# Mutational analysis of an antibody Fv interface with YbzH

The target is YbzH, an uncharacterized HTH-type transcriptional regulator from Bacillus subtilis.

Target sequence: MEPIEVFKALSNESRLQILQWLKEPDRHFAPHEGIDMNTIGVCVSQITDKLKMTQSTASQYLTILLRAGLIKAERIGKYTYYKRDEEAIGKLADFLKTEI

Starting Fv, with VH and VL each numbered sequentially: VH: QVQLVQSGAEVKKPGASVKVSCKASGYNFTDHALHWVRQAPGQGLEWMGYIYPGRGSAKYAQNFQDRVTMTRDTSISTAYMELSRLRSDDTAVYYCARITKAGGGIFLQYWGQGTTVTVSS VL: DIVMSQSPSSLSASVGDRVTITCKSSQSLLSKVTGKNPLAWYQQKPGKSPKLLIYWASIRASGVPDRFSGSGSGTDFTLTISSLQPEDFATYYCQQFYRGRTFGQGTKLEIK

Computed backbone of the complex, before any changes:
Amino acid sequence: MEPIEVFKALSNESRLQILQWLKEPDRHFAPHEGIDMNTIGVCVSQITDKLKMTQSTASQYLTILLRAGLIKAERIGKYTYYKRDEEAIGKLADFLKTEI
Amino acid sequence: QVQLVQSGAEVKKPGASVKVSCKASGYNFTDHALHWVRQAPGQGLEWMGYIYPGRGSAKYAQNFQDRVTMTRDTSISTAYMELSRLRSDDTAVYYCARITKAGGGIFLQYWGQGTTVTVSS
Amino acid sequence: DIVMSQSPSSLSASVGDRVTITCKSSQSLLSKVTGKNPLAWYQQKPGKSPKLLIYWASIRASGVPDRFSGSGSGTDFTLTISSLQPEDFATYYCQQFYRGRTFGQGTKLEIK
């Protein structure tokens, strides 16, 4: 994970908001049946709906976060679910503490 | 290879608390929920809840909501289940179990050896 | 909460028999999201931890022999052992994870 790519990914208010929602998904979303949002994640359509943006724009934001290593994706049936990469977030916090 | 090693047997009096540990190895501890399941003597399995160690987030079964606390220490890859205000019907074997996401489901594939908790006056 | 009811509570069978254990849920487990049934089967031998056999109602877990199969959808589910072996005596549990997690009460399989 390159620090500069992480900071670029975070320099958008909507992408930061997505990470904040995924920190406490039960407070912001209703789970799909058989899906635990803390373990598996939140569906792209649920994130799109909450952002009030096109699915194309929401998918681009999720791709940016995914490529930066800040979230993980898992496909189940016809849906894709996203959750925070807690190890990556922890490493980012350590980097900020020790290098900046 | 995933391993879950639990703390040893405990004997408690009614009204006390018990804290059972589950040390994980062979995987990234912060990536996978750890579930707690108990089994009273001669009885079936009862799900108690889980902790997601990355954030320390926990969800509890309704029957245990007021008495159970699930925590972890990521520095030693260890999860804890504490059950308070113990009653004699809390006598059981307590298991930790890690999920697998095979096929996108959340299934309890890896189990600890169990911890016997006996509550008696 | 979703109640899982197993039948029979116990049964005896001989090596080589075909054995069927049923599990009924108090409401449909068919997920509109996945098109699958979030139901698992576990085997537990005395003094041992449970072992996952079947997930998503019908998919065998890694290392589980082909004689074990799962079927069903909605409210009615079946675990079948096509040719019973001596090592198959155990208690079998179904578990739903459609909403929350609940286990069936168990089915004890004894071998004659």

Every structure and outcome described here reflects a computational prediction of the interface rather than a laboratory measurement.

## The CDR-H2 contact and the surrounding loops

The first variant, VH G104I + VL V33F, is predicted to diminish binding. In the parent, VH Gly104 grazes target Ile40, Glu74 and Ile76, while VL Val33 rests against target His32 and Tyr79. Both mutations add bulk, but the variant cannot be placed reliably on the target, so crowding is only a conjecture.

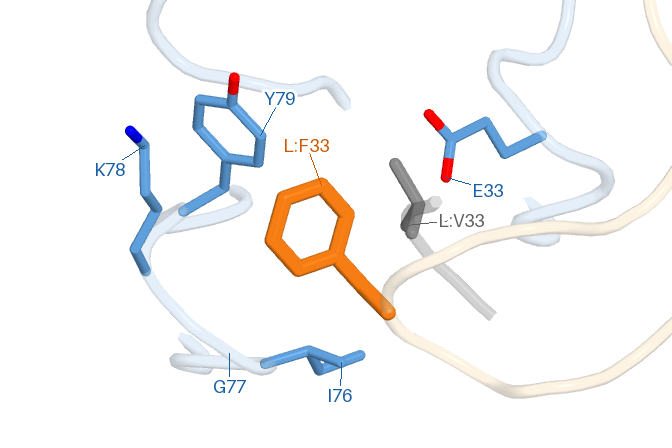
VL V33F near target Glu33, Ile76 and Tyr79, with the parent overlaid on the new pose (old side chain gray, new orange, target residues blue). Each close-up shows one of several predicted models, with close polar atoms joined by dashes; the text goes by what most predictions agree on, which may be fewer bonds.

With VH R55S + VH K59N + VL Y98N, the modelled interaction also gets weaker. The parent's VH Arg55 and Lys59 form salt bridges with target Glu86 and Asp26, respectively, and VL Tyr98 lies against target Glu33. Small neutral side chains probably cannot replace these contacts, although the new pose is uncertain. The starting design remains the parent.

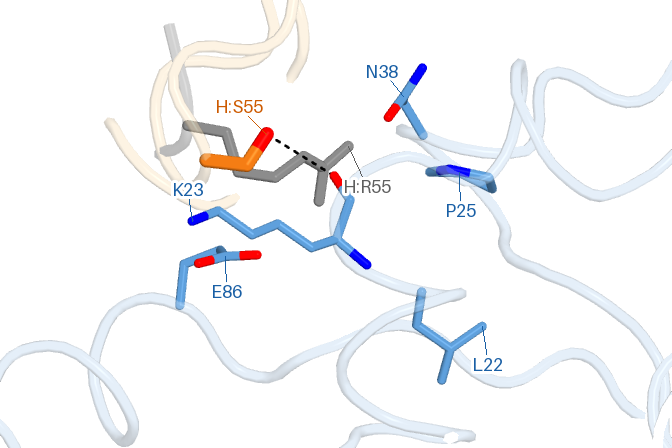
VH R55S beside target Lys23, Asn38 and Glu86.

VH A33D + VH Y52R + VH R55Y is predicted to boost binding and becomes the parent. VH Asp33 gains a hydrogen bond to target Asn38, despite lying near the acidic Asp36. VH Arg52 replaces a loosely engaged tyrosine, contacting target Asn38 and bonding to the Lys23 backbone. VH Tyr55 exchanges a salt bridge for hydrogen bonds to target Arg84 and Glu86, plausibly relieving repulsion between the two arginines. The pose also shifts: VH Lys101 pairs with target Glu74, while VH Asp31 parts from target Lys72. No single mutation can be credited.

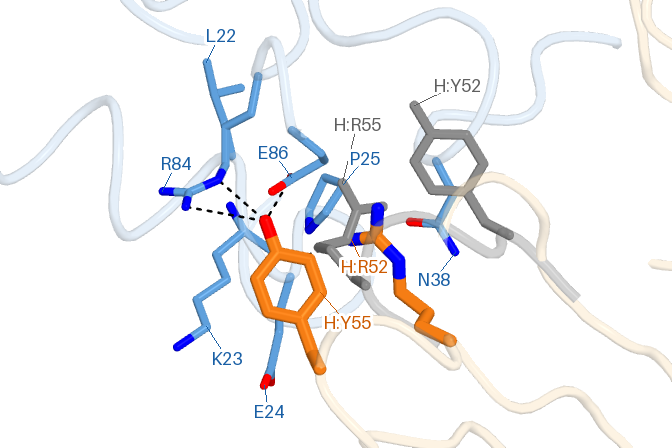
VH Y52R + VH R55Y among target Lys23, Asn38, Arg84 and Glu86.

## The light chain and the target loop around Gly34

For VH D33A + VH I99T + VL F97W + VL Y98F, predicted affinity decreases sharply, and the parent is kept. Alanine cannot reproduce the hydrogen bond from VH Asp33 to target Asn38, and both VL mutations alter rings lying along the target loop from Glu33 to Asp36. VH Ile99 makes only marginal contact. Without a dependable pose, the cause stays unresolved.

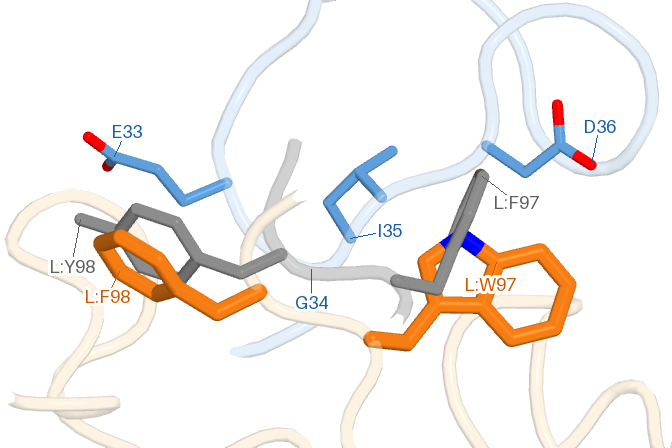
VL F97W + VL Y98F along target Glu33, Gly34, Ile35 and Asp36.

The predicted effect of VL V33P + VL R99K is slightly positive, and both mutations are carried forward. VL Pro33 retains valine's contacts with target His32 and Tyr79 and may stiffen CDR-L1. VL Lys99 touches target Glu33 without the former salt bridge, so the contacts alone do not explain the gain.

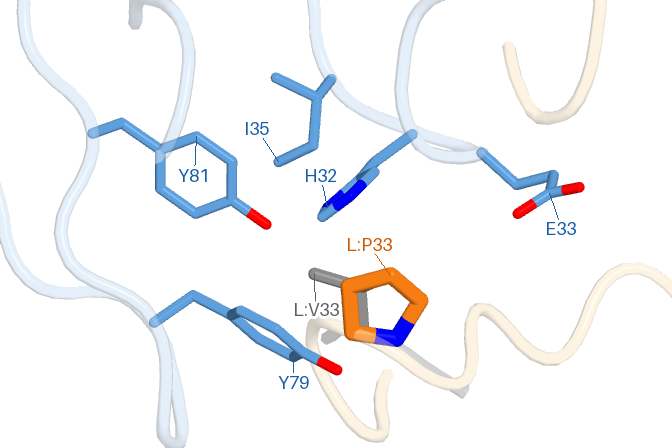
VL V33P near target His32, Ile35 and Tyr79.

VH I106V + VL F97W is predicted to be beneficial and gives the next parent. VH Val106 keeps isoleucine's contacts with target Asp36 and Ile40 and adds Thr39. VL Trp97 retains packing and a hydrogen bond at target Gly34, but gives up Ile35 and Asp36. Together, the smaller aliphatic group and larger ring may fit this surface more closely.

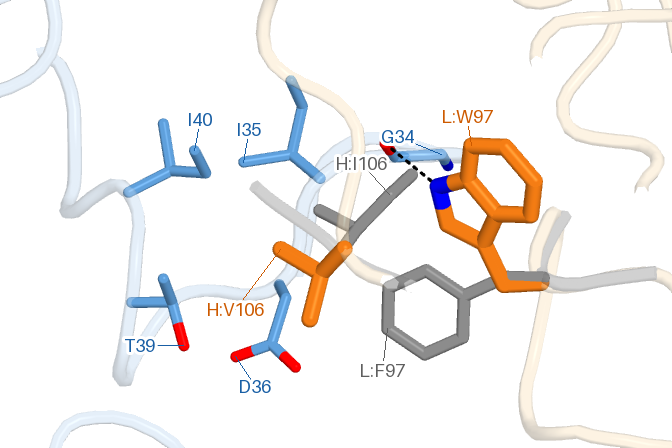
VH I106V + VL F97W with target Gly34, Asp36, Thr39 and Ile40.

With VH N28T + VH G54L + VL P38A + VL Y98F, predicted affinity increases, and all four are retained. VH Leu54 reaches target Glu86, which glycine does not engage, possibly burying more surface. VL Phe98 preserves the packing against target Glu33 and the backbone bond to Gly34, neither of which needs a hydroxyl. VL Ala38 has less contact with target Gly34 than proline does, and VH position 28 stays disengaged.

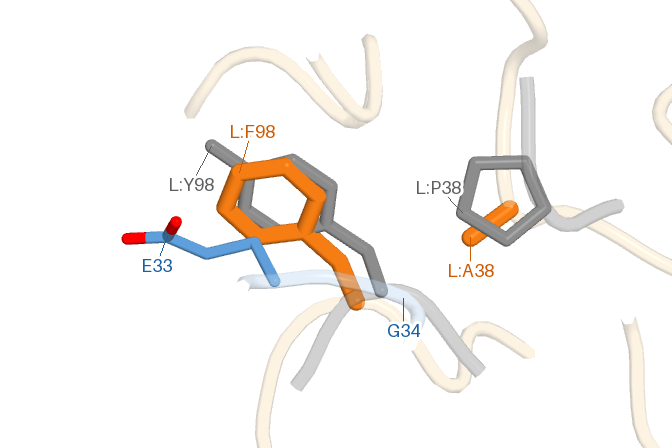
VL P38A + VL Y98F beside target Glu33 and Gly34.

## CDR-H2 and CDR-L3 at the polar patches

VH Y50S + VH Y55K is predicted to be deleterious and is set aside. VH Ser50 loses tyrosine's hydrogen bonds to target Asp26 and Asn38. VH Lys55 forfeits those to target Arg84 and Glu86 and brings a positive charge near Lys23 and Arg84. Lost bonds and repulsion could both contribute.

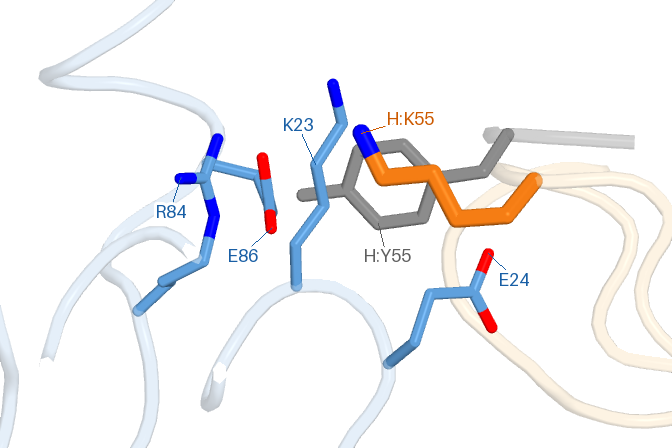
VH Y55K among target Lys23, Glu24, Arg84 and Glu86.

In VH R52Y + VL W97Y, the modelled interaction gets weaker, leaving the parent unchanged. VH Tyr52 still lies against target Asn38 but lacks arginine's hydrogen bonds to that residue and the Lys23 backbone. A phenol offers fewer donors than a guanidinium group, which may matter here. VL Tyr97, meanwhile, only skims target Gly34, where tryptophan packs.

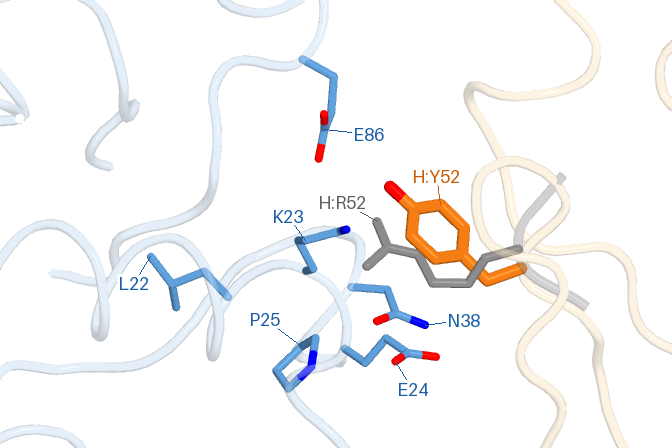
VH R52Y near target Lys23, Asn38 and Glu86.

The predicted effect of VH R52D + VH Y55W + VH A58T is strongly negative, and the variant is dropped. VH Asp52, short and unable to donate side-chain hydrogen bonds, scarcely reaches target Asn38, which also loses its bond to VH Asp33. VH Trp55 keeps the bond to target Glu86 but not that to Arg84. VH Thr58 loses only a glancing contact with target Arg27.

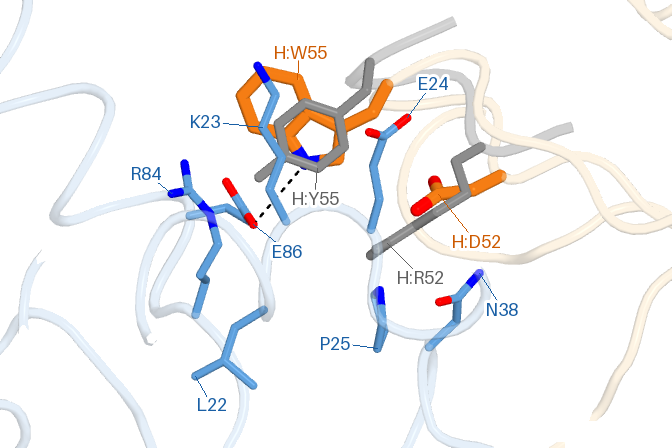
VH R52D + VH Y55W with target Lys23, Asn38, Arg84 and Glu86.

VH A102L + VL K99R is predicted to be neutral and is not adopted. Neither residue at VH position 102 engages the target consistently. VL Arg99 restores the salt bridge to target Glu33, suggesting that this ion pair is worth little, perhaps because water competes for both charges.

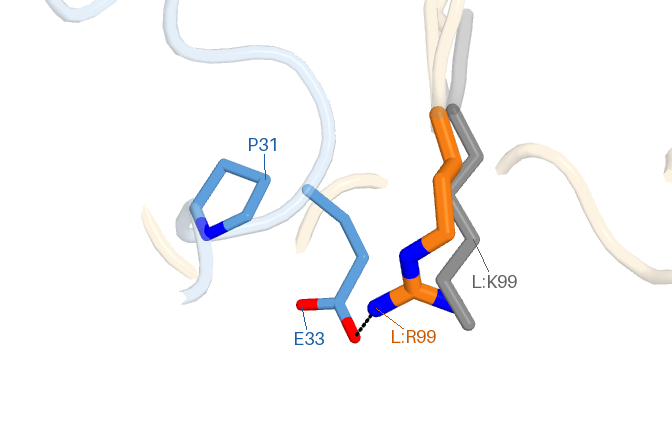
VL K99R beside target Pro31 and Glu33.

VH L54Y + VH Y55E + VL F98H is predicted to diminish binding greatly, so the parent stands. VH Tyr54 extends its contacts from target Glu86 to Glu87 and Gly90, and VL His98 preserves those of phenylalanine. VH Glu55, however, loses tyrosine's hydrogen bonds and sets a carboxylate beside target Glu86. This mismatch is a plausible cause, though it is not tested alone.

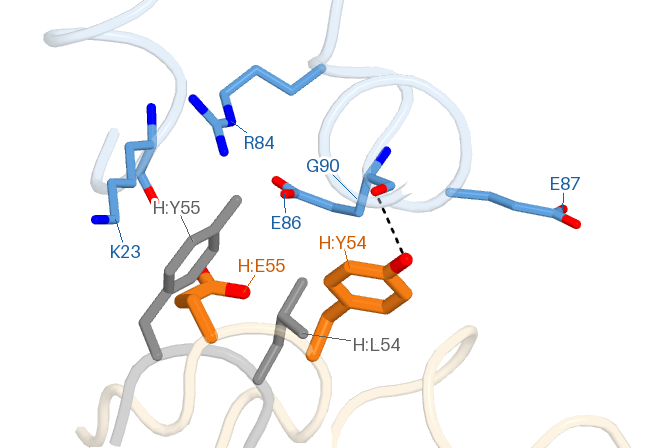
VH L54Y + VH Y55E near target Lys23, Arg84, Glu86 and Glu87.

With VL W97Y + VL F98Y, predicted affinity is essentially unchanged, and the parent is kept. VL Tyr97 loosens the contact with target Gly34, while VL Tyr98 maintains the backbone bond to it. This tolerance hints that the earlier loss with VH R52Y + VL W97Y arises mainly in VH. Yet VH Arg52 loses its hydrogen bond to target Asn38 here, so that bond alone is unlikely to be decisive.

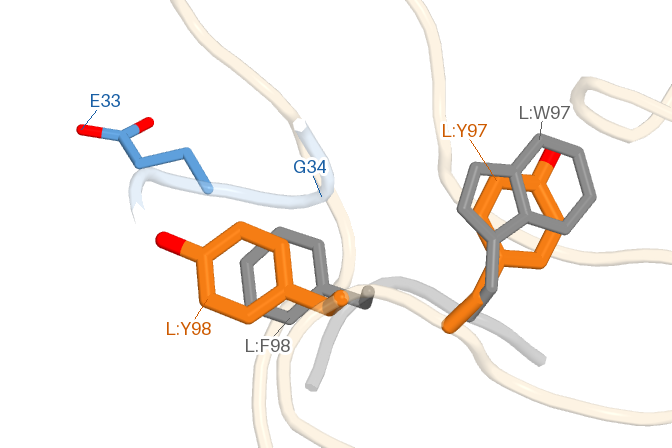
VL W97Y + VL F98Y beside target Glu33 and Gly34.

## The heavy chain around target Ile76 and Asn38

For VH A58T + VH G104F + VH Q109G, the modelled interaction gets stronger, and the variant becomes the parent. VH Phe104 lies against target strand residues Glu74 and Ile76, which glycine merely brushes. VH Thr58 and Gly109 make no persistent contact, so the ring is the likeliest contributor, though indirect effects remain possible. The earlier loss with VH G104I may reflect isoleucine's branched shape or the accompanying VL V33F.

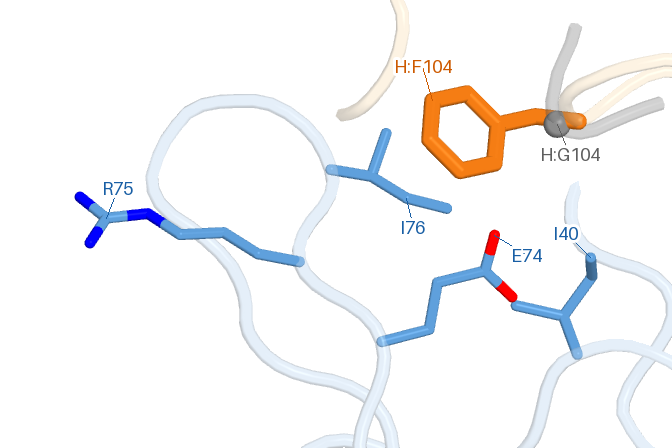
VH G104F with target Ile40, Glu74, Arg75 and Ile76.

VH D33Y + VH Y55W + VL W56T is predicted to be deleterious and is not retained. VH Tyr33 still bonds to target Asn38, but VH Arg52 leaves that residue for target Glu86. VH Trp55 again lacks the bond to target Arg84, and VL Thr56 loses a faint contact with target Gly34. The rearranged polar network may account for the decline.

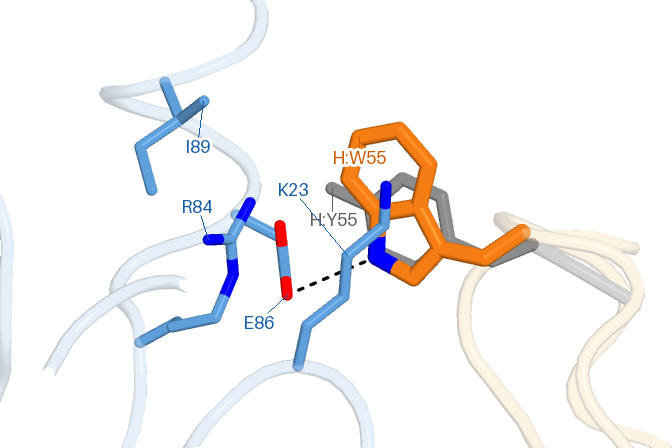
VH Y55W among target Lys23, Arg84, Glu86 and Ile89.

## The interface as a whole

The best design is the parent established by VH A58T + VH G104F + VH Q109G. Its interface is modelled with confidence, and its predicted binding is far stronger than that of the starting Fv.

Final sequence: VH: QVQLVQSGAEVKKPGASVKVSCKASGYTFTDHDLHWVRQAPGQGLEWMGYIRPLYGSTKYAQNFQDRVTMTRDTSISTAYMELSRLRSDDTAVYYCARITKAGFGVFLGYWGQGTTVTVSS VL: DIVMSQSPSSLSASVGDRVTITCKSSQSLLSKPTGKNALAWYQQKPGKSPKLLIYWASIRASGVPDRFSGSGSGTDFTLTISSLQPEDFATYYCQQWFKGRTFGQGTKLEIK

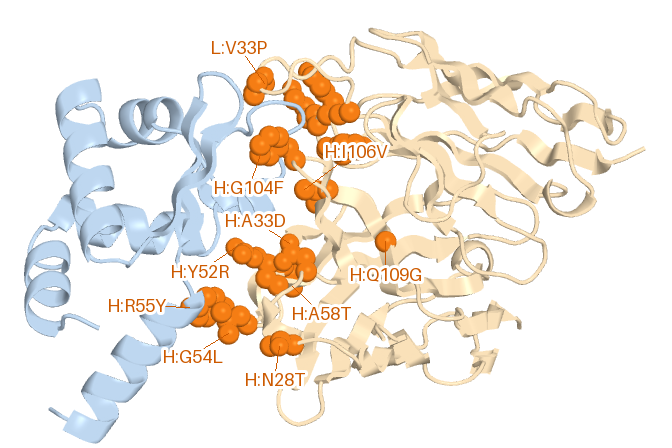
The final complex, with the target pale blue, the binder pale orange and side chains that differ from the start as orange spheres.

The predictions favor a polar network around target Asn38, supplied by VH Asp33, Tyr50 and the long, donor-rich Arg52. At the mixed charges of target Lys23, Arg84 and Glu86, they favor a neutral ring with a hydroxyl, VH Tyr55, flanked by the nonpolar VH Leu54. In CDR-H3, they favor aromatic VH Phe104 against target Ile76, compact VH Val106 against target Thr39 and Ile40, and cationic VH Lys101 paired with target Glu74.

In the light chain, VL Pro33 covers target His32, Ile35 and Tyr79, and VL Arg101 pairs with target Asp36. Aromatic residues at VL positions 97 and 98 meet target Glu33 and Gly34, with some latitude in ring type.

Because mutations are always combined, these preferences are inferences. With that caveat, the predictions argue against charged residues or tryptophan at VH position 55, against replacing VH Arg52 with aspartate or tyrosine, and against trimming the hydrogen-bonding side chains at VH positions 33 and 50.